Q: The target is a PqqD family protein from Myxococcia: MSSLKQNSSVHFRNFDEHLILLDPNNALLHQLNEVGARIWELCDGQHTANEIANTLAQEYDVSVEQAREDLEQFTTQLKAKNLVTVGSSATT

The starting binder is a nanobody, numbered sequentially along its chain: QVQLVESGGGLVQPGGRLRLSCAASGFPISRHDMQWYRQSPGTERELVAAIRGRSGSTDYGDSVKGRFTISRDNAKTTVYLEMNSLKPEDTATYYCSADVDGFIYWGRGTQVTVSS

Structure prediction before any mutation:
């Protein structure tokens, strides 16, 4: 029952239909593609990886297996960049 | 860590040619879409050329079709832009970009100036 939650120190805004993440501690900007932006929105601490994968499969007309692969690749990058935290459950 | 570094820009006369390089690191370029964009002051950044990661198929902006060629060397992890028959309107900063695992990465750009 693990979930991903956006790191609260990361700011984000939409600009010309691109989502841009800003980490003020290191002044790095990260630009996300459409799928990455959608996954970021779902990293609210209230969705499991399976729930996110099912949502992506439905919204993008891909198999759940492909969505799970894409999700794993992206979330590995999010964790490596310290853009998300991993929680055991997060209902507040 | 994904990094893109452009090189090969410079000053060239109309009708001349240049070859731009984009050295990539941190990902396998054979699996990821990569692009060249350009931007002149006061304009929006425009797509010049793209190469699809898996298929290797290419696409070009209308203004450069037939004159520019995108290619890659997977062993050198480098994407190229061969620019022929250069015109003053090709003057711009040229940027390499890559779509890697949900993120869009950009190089710092290399300046191309076509002037007599």
């Amino acid at each position: 029952m693990s979930s991903l939650k956006q790191n609260s120190s990361v700011h984000f805004r939409n600009f010309d239909e691109h989502l841009i993440l800003l980490d003020p501690n290191n002044a790095l900007l990260h630009q996300l593609n459409e799928v990455g932006a959608r996954i970021w929105e779902l990293c609210d601490g209230q969705h499991t990886a399976n729930e996110i994968a099912n949502t992506l499969a439905q919204e993008y007309d891909v198999s759940v297996e492909q969505a799970r692969e894409d999700l794993e690749q992206f979330t590995t990058q999010l964790k490596a960049k310290n853009l998300v935290t991993v929680g055991s459950s997060a209902t507040t | 860590q994904v990094q893109l570094v452009e090189s090969g820009g410079g000053l060239v006369q109309p009708g001349g040619r240049l070859r731009l390089s984009c050295a990539a690191s941190g990902f396998p370029i054979s699996r990821h879409d990569m692009q060249w964009y350009r931007q002149s002051p006061g304009t929006e950044r425009e797509l010049v050329a793209a190469i699809r990661g898996r298929s290797g198929s290419t696409d070009y902006g209308d203004s450069v079709k037939g004159r520019f060629t995108i290619s890659r060397d997977n062993a050198k992890t480098t994407v190229y832009l061969e620019m022929n028959s250069l015109k003053p309107e090709d003057t711009a900063t040229y940027y390499c970009s890559a779509d890697v695992d949900g993120f869009i990465y950009w190089g710092r750009g290399t300046q191309v100036t076509v002037s007599s």

A: All structures and binding outcomes here are computed predictions, not laboratory measurements.

Q: The first trial is Asp99→Ser, in the binder's CDR3 loop. The aspartate hydrogen-bonds to the target's Asn33. What happens?

A: The predicted effect is negative, and the binder cannot be placed reliably on the target. Serine may be too short to keep that bond. The starting design remains the parent sequence, the one the next swap is made in.

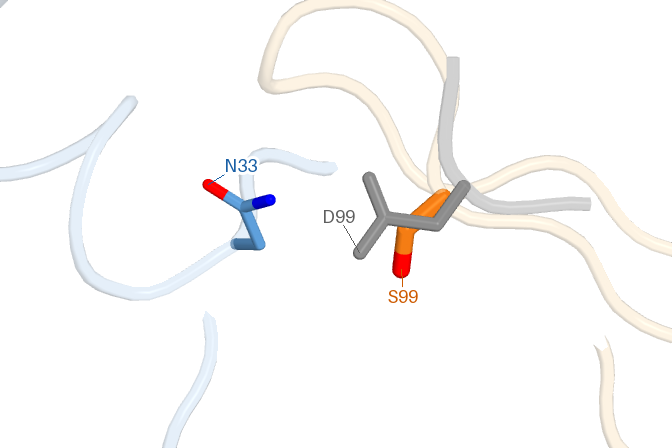
Asp99→Ser beside target Asn33, with the old side chain gray, the new one orange and target residues blue. Each close-up shows one of several predicted models, with close polar atoms joined by dashes; the text follows the consensus of the predictions, so the two can differ.

Q: What about Asp101→Leu/Ile104→Gln? Binder Asp101 grazes target Gln73, Phe74 and Gln77. Ile104 lies against target Gln31, Leu32 and Asn33, with a backbone-to-backbone hydrogen bond to Gln31.

A: This pair is predicted to bind worse and is dropped. No dependable structure emerges. Glutamine may pack less well than isoleucine, but either swap could be responsible.

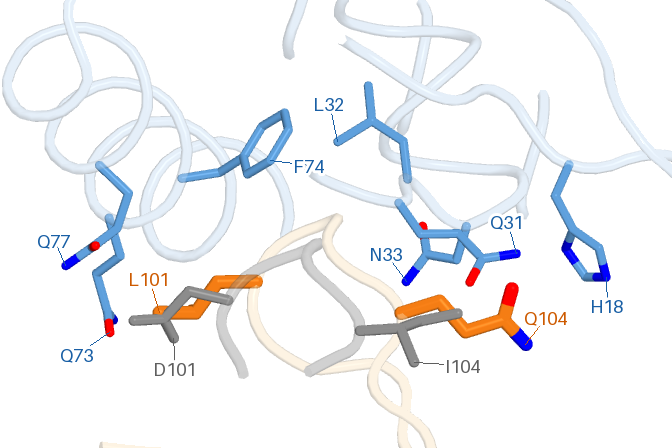
Asp101→Leu/Ile104→Gln with target Gln31, Leu32, Asn33, Gln73, Phe74 and Gln77.

Q: Next is Gly102→Tyr/Ile104→Val. Binder Gly102 makes only a backbone hydrogen bond to target Asn33, while Ile104 covers target Gln31 through Asn33.

A: That brings a predicted gain, and both swaps enter the parent sequence. Tyr102 keeps the backbone bond and packs against target Asn33, Val35, Gly36, Ile39, Asp70 and Phe74. Val104 keeps the bond to target Gln31 and touches His18, Gln31 and Asn33. The new ring plausibly fills a largely nonpolar space between helices, though this trial cannot separate the swaps.

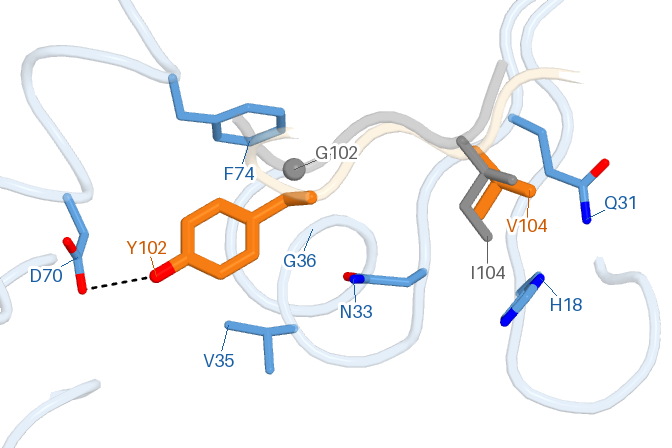
Gly102→Tyr/Ile104→Val among target His18, Gln31, Asn33, Val35, Gly36, Asp70 and Phe74.

Q: How does Phe103→Val fare? This CDR3 ring rests against target His30, Leu32, Phe74, Gln77 and Lys81.

A: The predicted loss is large, with no trustworthy placement of the binder, so Phe103 stays. Phenylalanine spans from a target strand to a helix, and valine, though also hydrophobic, is probably too small to do that.

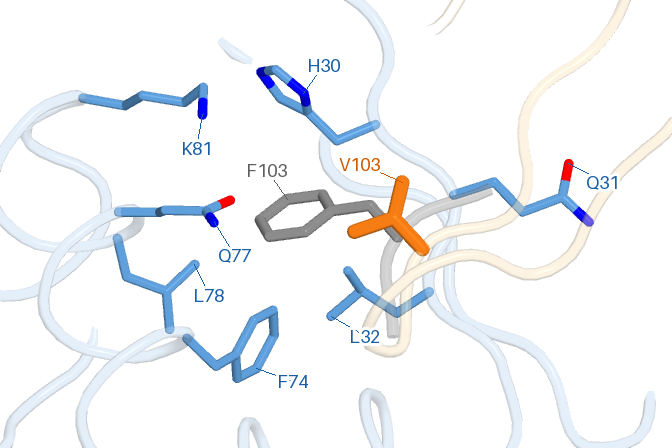
Phe103→Val with target His30, Leu32, Phe74, Gln77 and Lys81.

Q: And Asp99→Trp/Val104→Ile? Binder Asp99 now only brushes target Asn33, and Val104 meets target His18, Gln31 and Asn33.

A: The design is predicted to bind far worse, and its position on the target is uncertain. Isoleucine fits at 104 in the starting complex, so crowding by the bulky tryptophan seems the likelier cause, but that is unproven. Neither swap is kept.

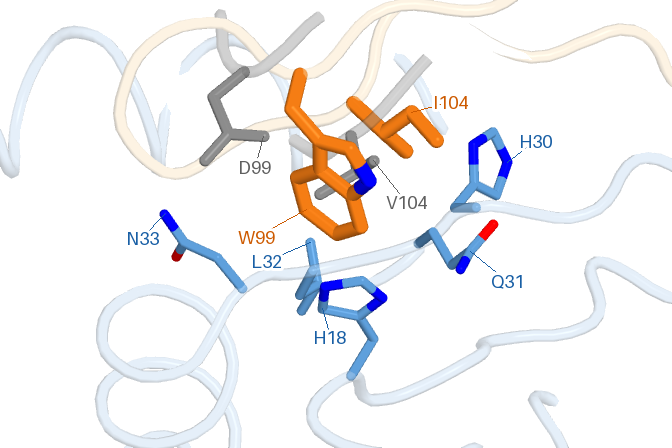
Asp99→Trp/Val104→Ile near target His18, Gln31, Leu32 and Asn33.

Q: Now Asp101→Tyr/Val104→Ser. In the parent sequence, Asp101 hydrogen-bonds to target Gln77, and Val104 still sits against target His18, Gln31 and Asn33.

A: The predicted effect is positive, making this the parent sequence. Tyr101 lies on the target helix at Asp70 and Gln73. Ser104 holds the backbone bond to target Gln31 but packs against that residue alone. Perhaps the broad ring adds more than the smaller serine gives up, and removing a negative charge near target Asp70 may also help.

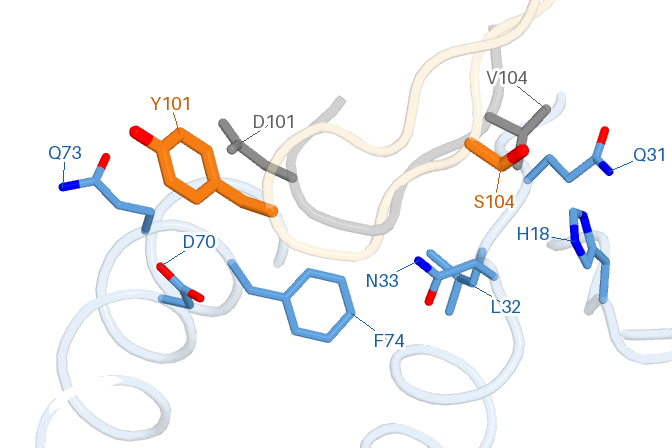
Asp101→Tyr/Val104→Ser with target His18, Gln31, Asn33, Asp70 and Gln73.

Q: What comes of Arg54→Lys/Tyr101→Trp? Arg54, in the binder's CDR2, just reaches target Gln66, and Tyr101 covers target Asp70 and Gln73.

A: A predicted loss, so the parent sequence stands. Lys54 has no consistent contact with the target, and Trp101 touches only Gln73. Lysine's shorter reach or a poorer fit of the larger ring could each account for it.

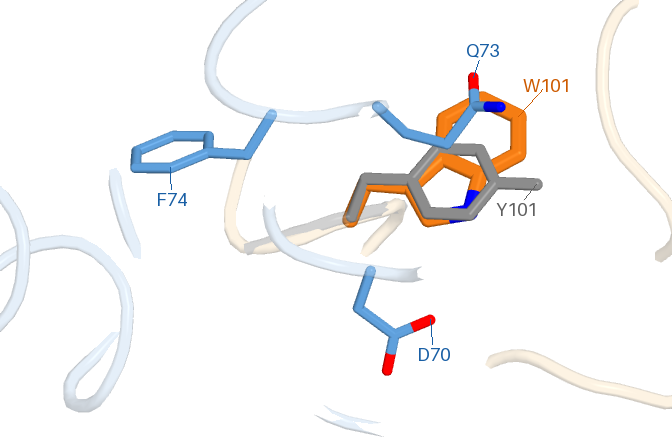
Tyr101→Trp beside target Asp70, Gln73 and Phe74.

Q: Take Asp99→Ser/Ser104→Pro. Binder Asp99 leans on target Asn33, and Ser104 pairs its backbone with target Gln31.

A: Predicted binding falls sharply, no reliable complex emerges, and the swaps are discarded. Proline lacks an amide hydrogen and restricts the backbone, so it could disrupt pairing with the target strand. Asp99→Ser, unfavorable alone in the first trial, may contribute too.

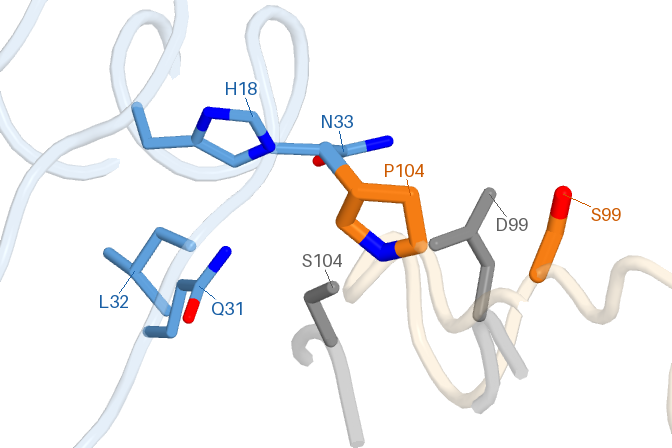
Asp99→Ser/Ser104→Pro with target His18, Gln31, Leu32 and Asn33.

Q: What does Ser104→Val do alone? The serine's only partner is target Gln31.

A: It gives a large predicted gain and joins the parent sequence. Val104 retains the backbone bond and packs against target Gln31 and Asn33, while binder Asp99 regains its hydrogen bond to Asn33. Valine's branched side chain favors an extended backbone and probably steadies this stretch. The design now differs from the third trial's only by Asp101→Tyr, so that swap is also favorable in its own right.

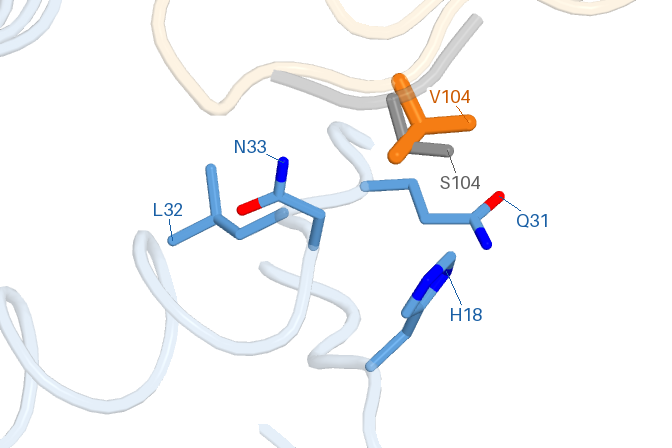
Ser104→Val against target His18, Gln31, Leu32 and Asn33.

Q: Then Phe103→Asn, replacing the ring that contacts target His30, Leu32, Phe74, Gln77 and Lys81?

A: The predicted effect is strongly negative, and phenylalanine stays. Asn103 hydrogen-bonds to target His30 and Gln77 but packs only against His30, while binder Val104 picks up target Leu32. The new polar bonds apparently cannot replace a ring buried against nonpolar side chains.

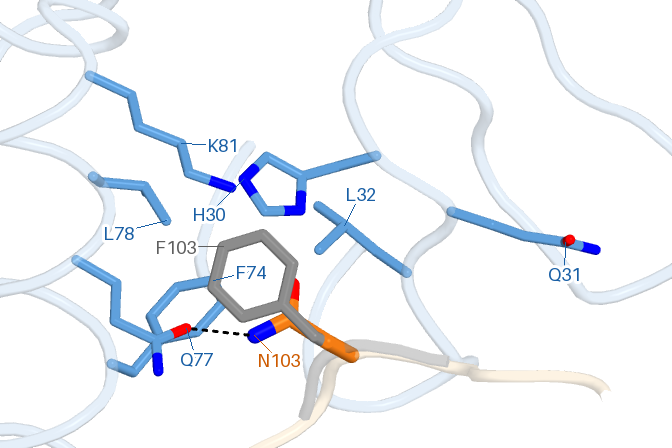
Phe103→Asn among target His30, Leu32, Phe74, Gln77 and Lys81.

Q: How about Tyr101→Gln/Phe103→Tyr? Binder Tyr101 rests on target Asp70 and Gln73, and Phe103 bridges the target's strand and helix.

A: This is predicted to bind much worse and is set aside. Gln101 trades the helix contacts for a hydrogen bond to target Asn33 involving backbone. Tyr103 keeps target Leu32, Phe74 and Gln77 but loses His30 and Lys81, and binder framework residue Trp106 gains packing against target Gln31. The missing ring at 101, the added hydroxyl at 103, or both may be at fault.

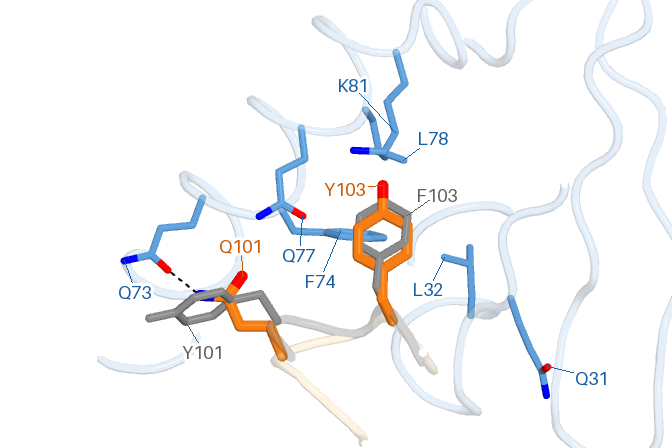
Tyr101→Gln/Phe103→Tyr with target Leu32, Gln73, Phe74, Gln77 and Lys81.

Q: Next, Phe103→Leu/Val104→Lys. The ring occupies that same site, and the valine lies along target Gln31 and Asn33.

A: A large predicted loss leaves the parent sequence as it is. Leu103 reaches target Leu32, Phe74 and Gln77, but not His30 or Lys81. Lys104 keeps the backbone bond and touches target His18 and Gln31, giving up Asn33. Leucine may underfill the site, though its share cannot be separated from lysine's.

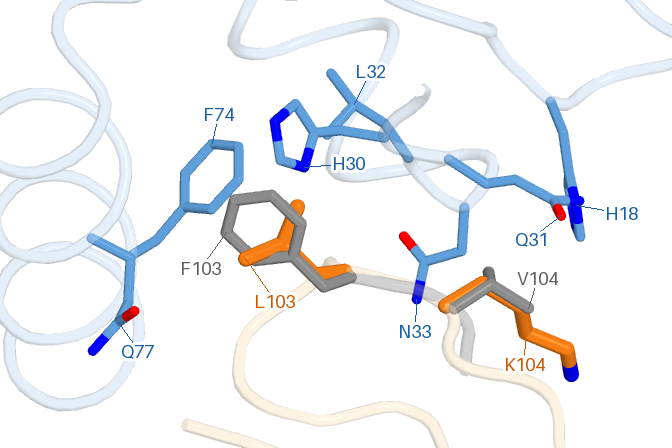
Phe103→Leu/Val104→Lys near target His18, His30, Gln31, Leu32, Asn33 and Phe74.

Q: What happens with Tyr102→Gly? The tyrosine contacts target Val35, Gly36, Ile39, Asp70 and Phe74, and its backbone bonds to Asn33.

A: Binding is predicted to be far weaker, so tyrosine is retained. Gly102 preserves only the backbone bond. Binder Tyr101 also loses target Asp70, although Phe103 gains target Leu83. This single swap isolates the value of the Tyr102 side chain, which likely fills the space between helices and may help position its neighbor.

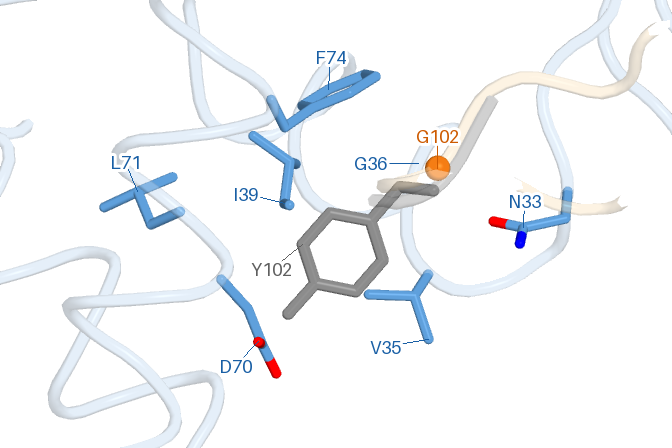
Tyr102→Gly with target Asn33, Val35, Gly36, Ile39, Asp70 and Phe74.

Q: And Tyr102→Ser/Phe103→Ser? Both rings touch target Phe74, the first extending toward Val35 and Ile39, the second toward His30 and Leu32.

A: The predicted effect is negative, and neither swap carries forward. Ser102 keeps the backbone bond and touches target Val35 and Phe74, while Ser103 hydrogen-bonds to target His30. Binder Val104 gains target Leu32, and binder Tyr105 bonds to target Gln77. Lost aromatic packing is the likely cost, but the contacts do not clearly explain why it is milder than for single swaps at these positions.

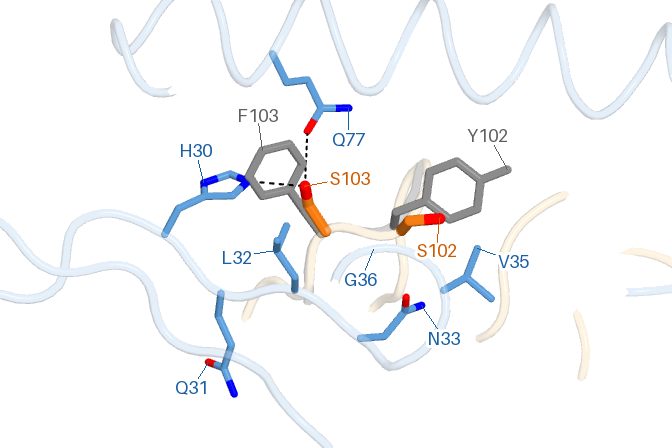
Tyr102→Ser/Phe103→Ser among target His30, Leu32, Asn33, Val35 and Gln77.

Q: Consider Tyr101→Ser/Tyr102→Leu. Binder Tyr101 covers target Asp70 and Gln73, and Tyr102 sits between the target's helices.

A: The pair is predicted to bind far worse and is dropped. Ser101 only skims target Gln73 and Phe74. Leu102 holds the backbone bond and meets target Asn33, Val35, Gly36 and Phe74, but misses Ile39 and Asp70. Both replacements seem to lack tyrosine's reach.

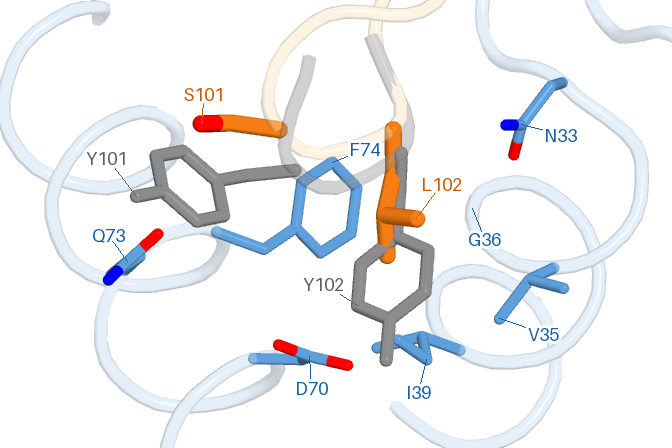
Tyr101→Ser/Tyr102→Leu with target Val35, Gly36, Ile39, Asp70, Gln73 and Phe74.

Q: What about Tyr101→His/Tyr102→Ile, starting from those same helix contacts?

A: The predicted loss is large, and both tyrosines stay. His101 touches target Gln73 and makes a backbone-mediated hydrogen bond with Asn33. Ile102 keeps its own backbone bond but packs only against target Gly36 and Phe74, and binder Phe103 loses Phe74. This suggests that the neighboring rings depend on one another for their fit.

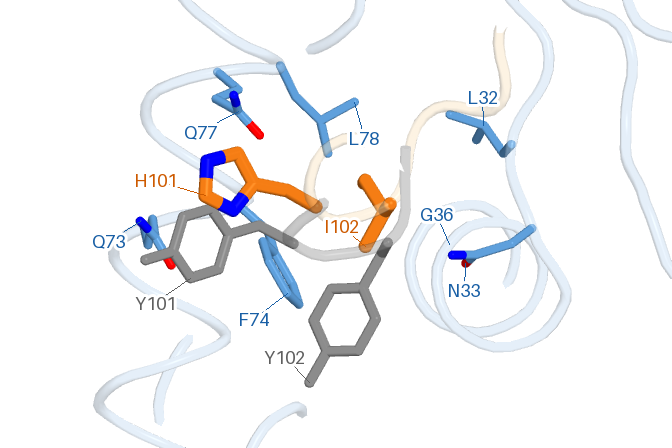
Tyr101→His/Tyr102→Ile beside target Asn33, Gly36, Gln73 and Phe74.

Q: Now Tyr102→Gly/Val104→Gln. Besides their side-chain packing, these binder residues pair their backbones with target Asn33 and Gln31, respectively.

A: The predicted effect is strongly negative, so the parent sequence holds. The complex is too uncertain to read contacts from. Removing Tyr102 is costly by itself and could explain the result, leaving glutamine's part unknown.

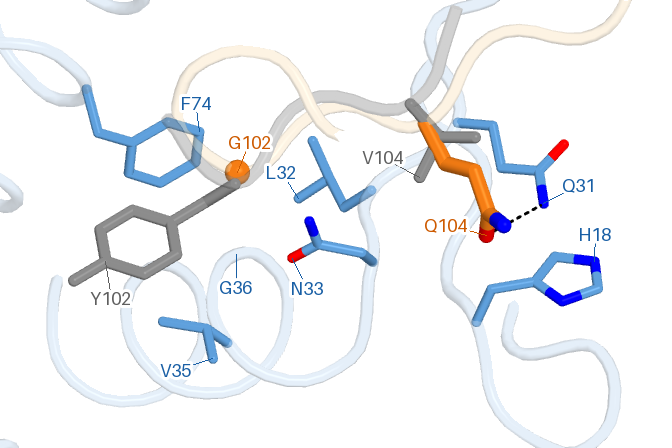
Tyr102→Gly/Val104→Gln with target Gln31, Asn33, Val35, Gly36 and Phe74.

Q: How does Phe103→Gln/Val104→Thr fare? The ring contacts target His30, Leu32, Phe74, Gln77 and Lys81, and the valine contacts target Gln31 and Asn33.

A: It is predicted to bind much worse and is not kept. Gln103 touches target Leu32 and Phe74 and hydrogen-bonds to Gln77. Thr104 keeps the backbone bond and adds a hydrogen bond to target His18. Binder Tyr102 gains target Leu71, but Asp99 loses its hold on target Asn33. Added polar bonds again seem a poor trade for nonpolar packing.

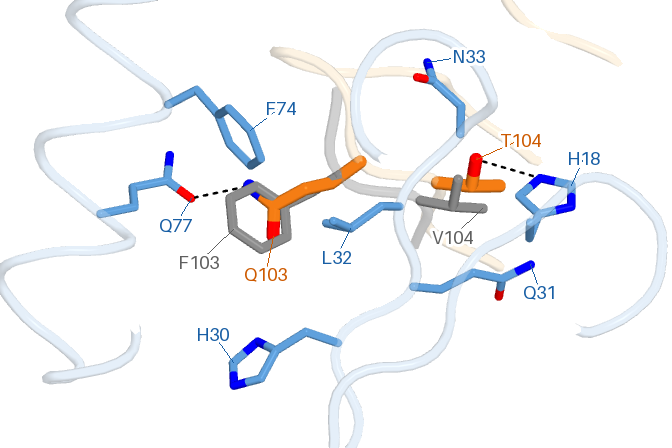
Phe103→Gln/Val104→Thr among target His18, Gln31, Leu32, Asn33, Phe74 and Gln77.

Q: Which design comes out best overall?

A: The ninth trial's, which carries Asp101→Tyr/Gly102→Tyr/Ile104→Val and is predicted to bind far better than the start, with a confidently modelled interface: QVQLVESGGGLVQPGGRLRLSCAASGFPISRHDMQWYRQSPGTERELVAAIRGRSGSTDYGDSVKGRFTISRDNAKTTVYLEMNSLKPEDTATYYCSADVYYFVYWGRGTQVTVSS

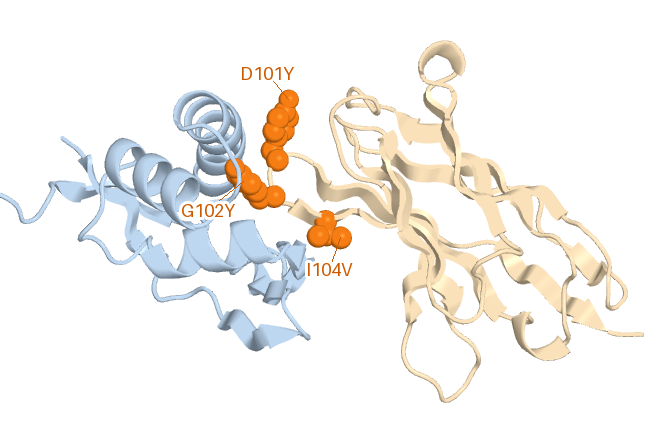
The whole final complex, with the target pale blue, the binder pale orange and side chains that differ from the start as orange spheres.

Q: What does this target want from a binder?

A: The predictions favor a CDR3 that pairs its backbone with target Gln31 and Asn33 and presents a run of aromatic rings. Tyr101 covers target Asp70 and Gln73, and Tyr102 fills the space lined by target Val35, Gly36, Ile39, Asp70 and Phe74. Phe103 bridges from target His30 and Leu32 to Phe74, Gln77 and Lys81. At binder position 104, compact, branched valine is strongly preferred to serine. Around this core, binder Arg54, Asp99 and Trp106 hydrogen-bond to target Gln66, Asn33 and Gln31, respectively.

The predictions disfavor shrinking the rings at 102 and 103 or trading them for polar side chains, even when new hydrogen bonds form, and they disfavor serine at 99. Tryptophan at 99 or 101, tyrosine at 103 and proline or long polar side chains at 104 also look best avoided, though that evidence comes only from paired swaps.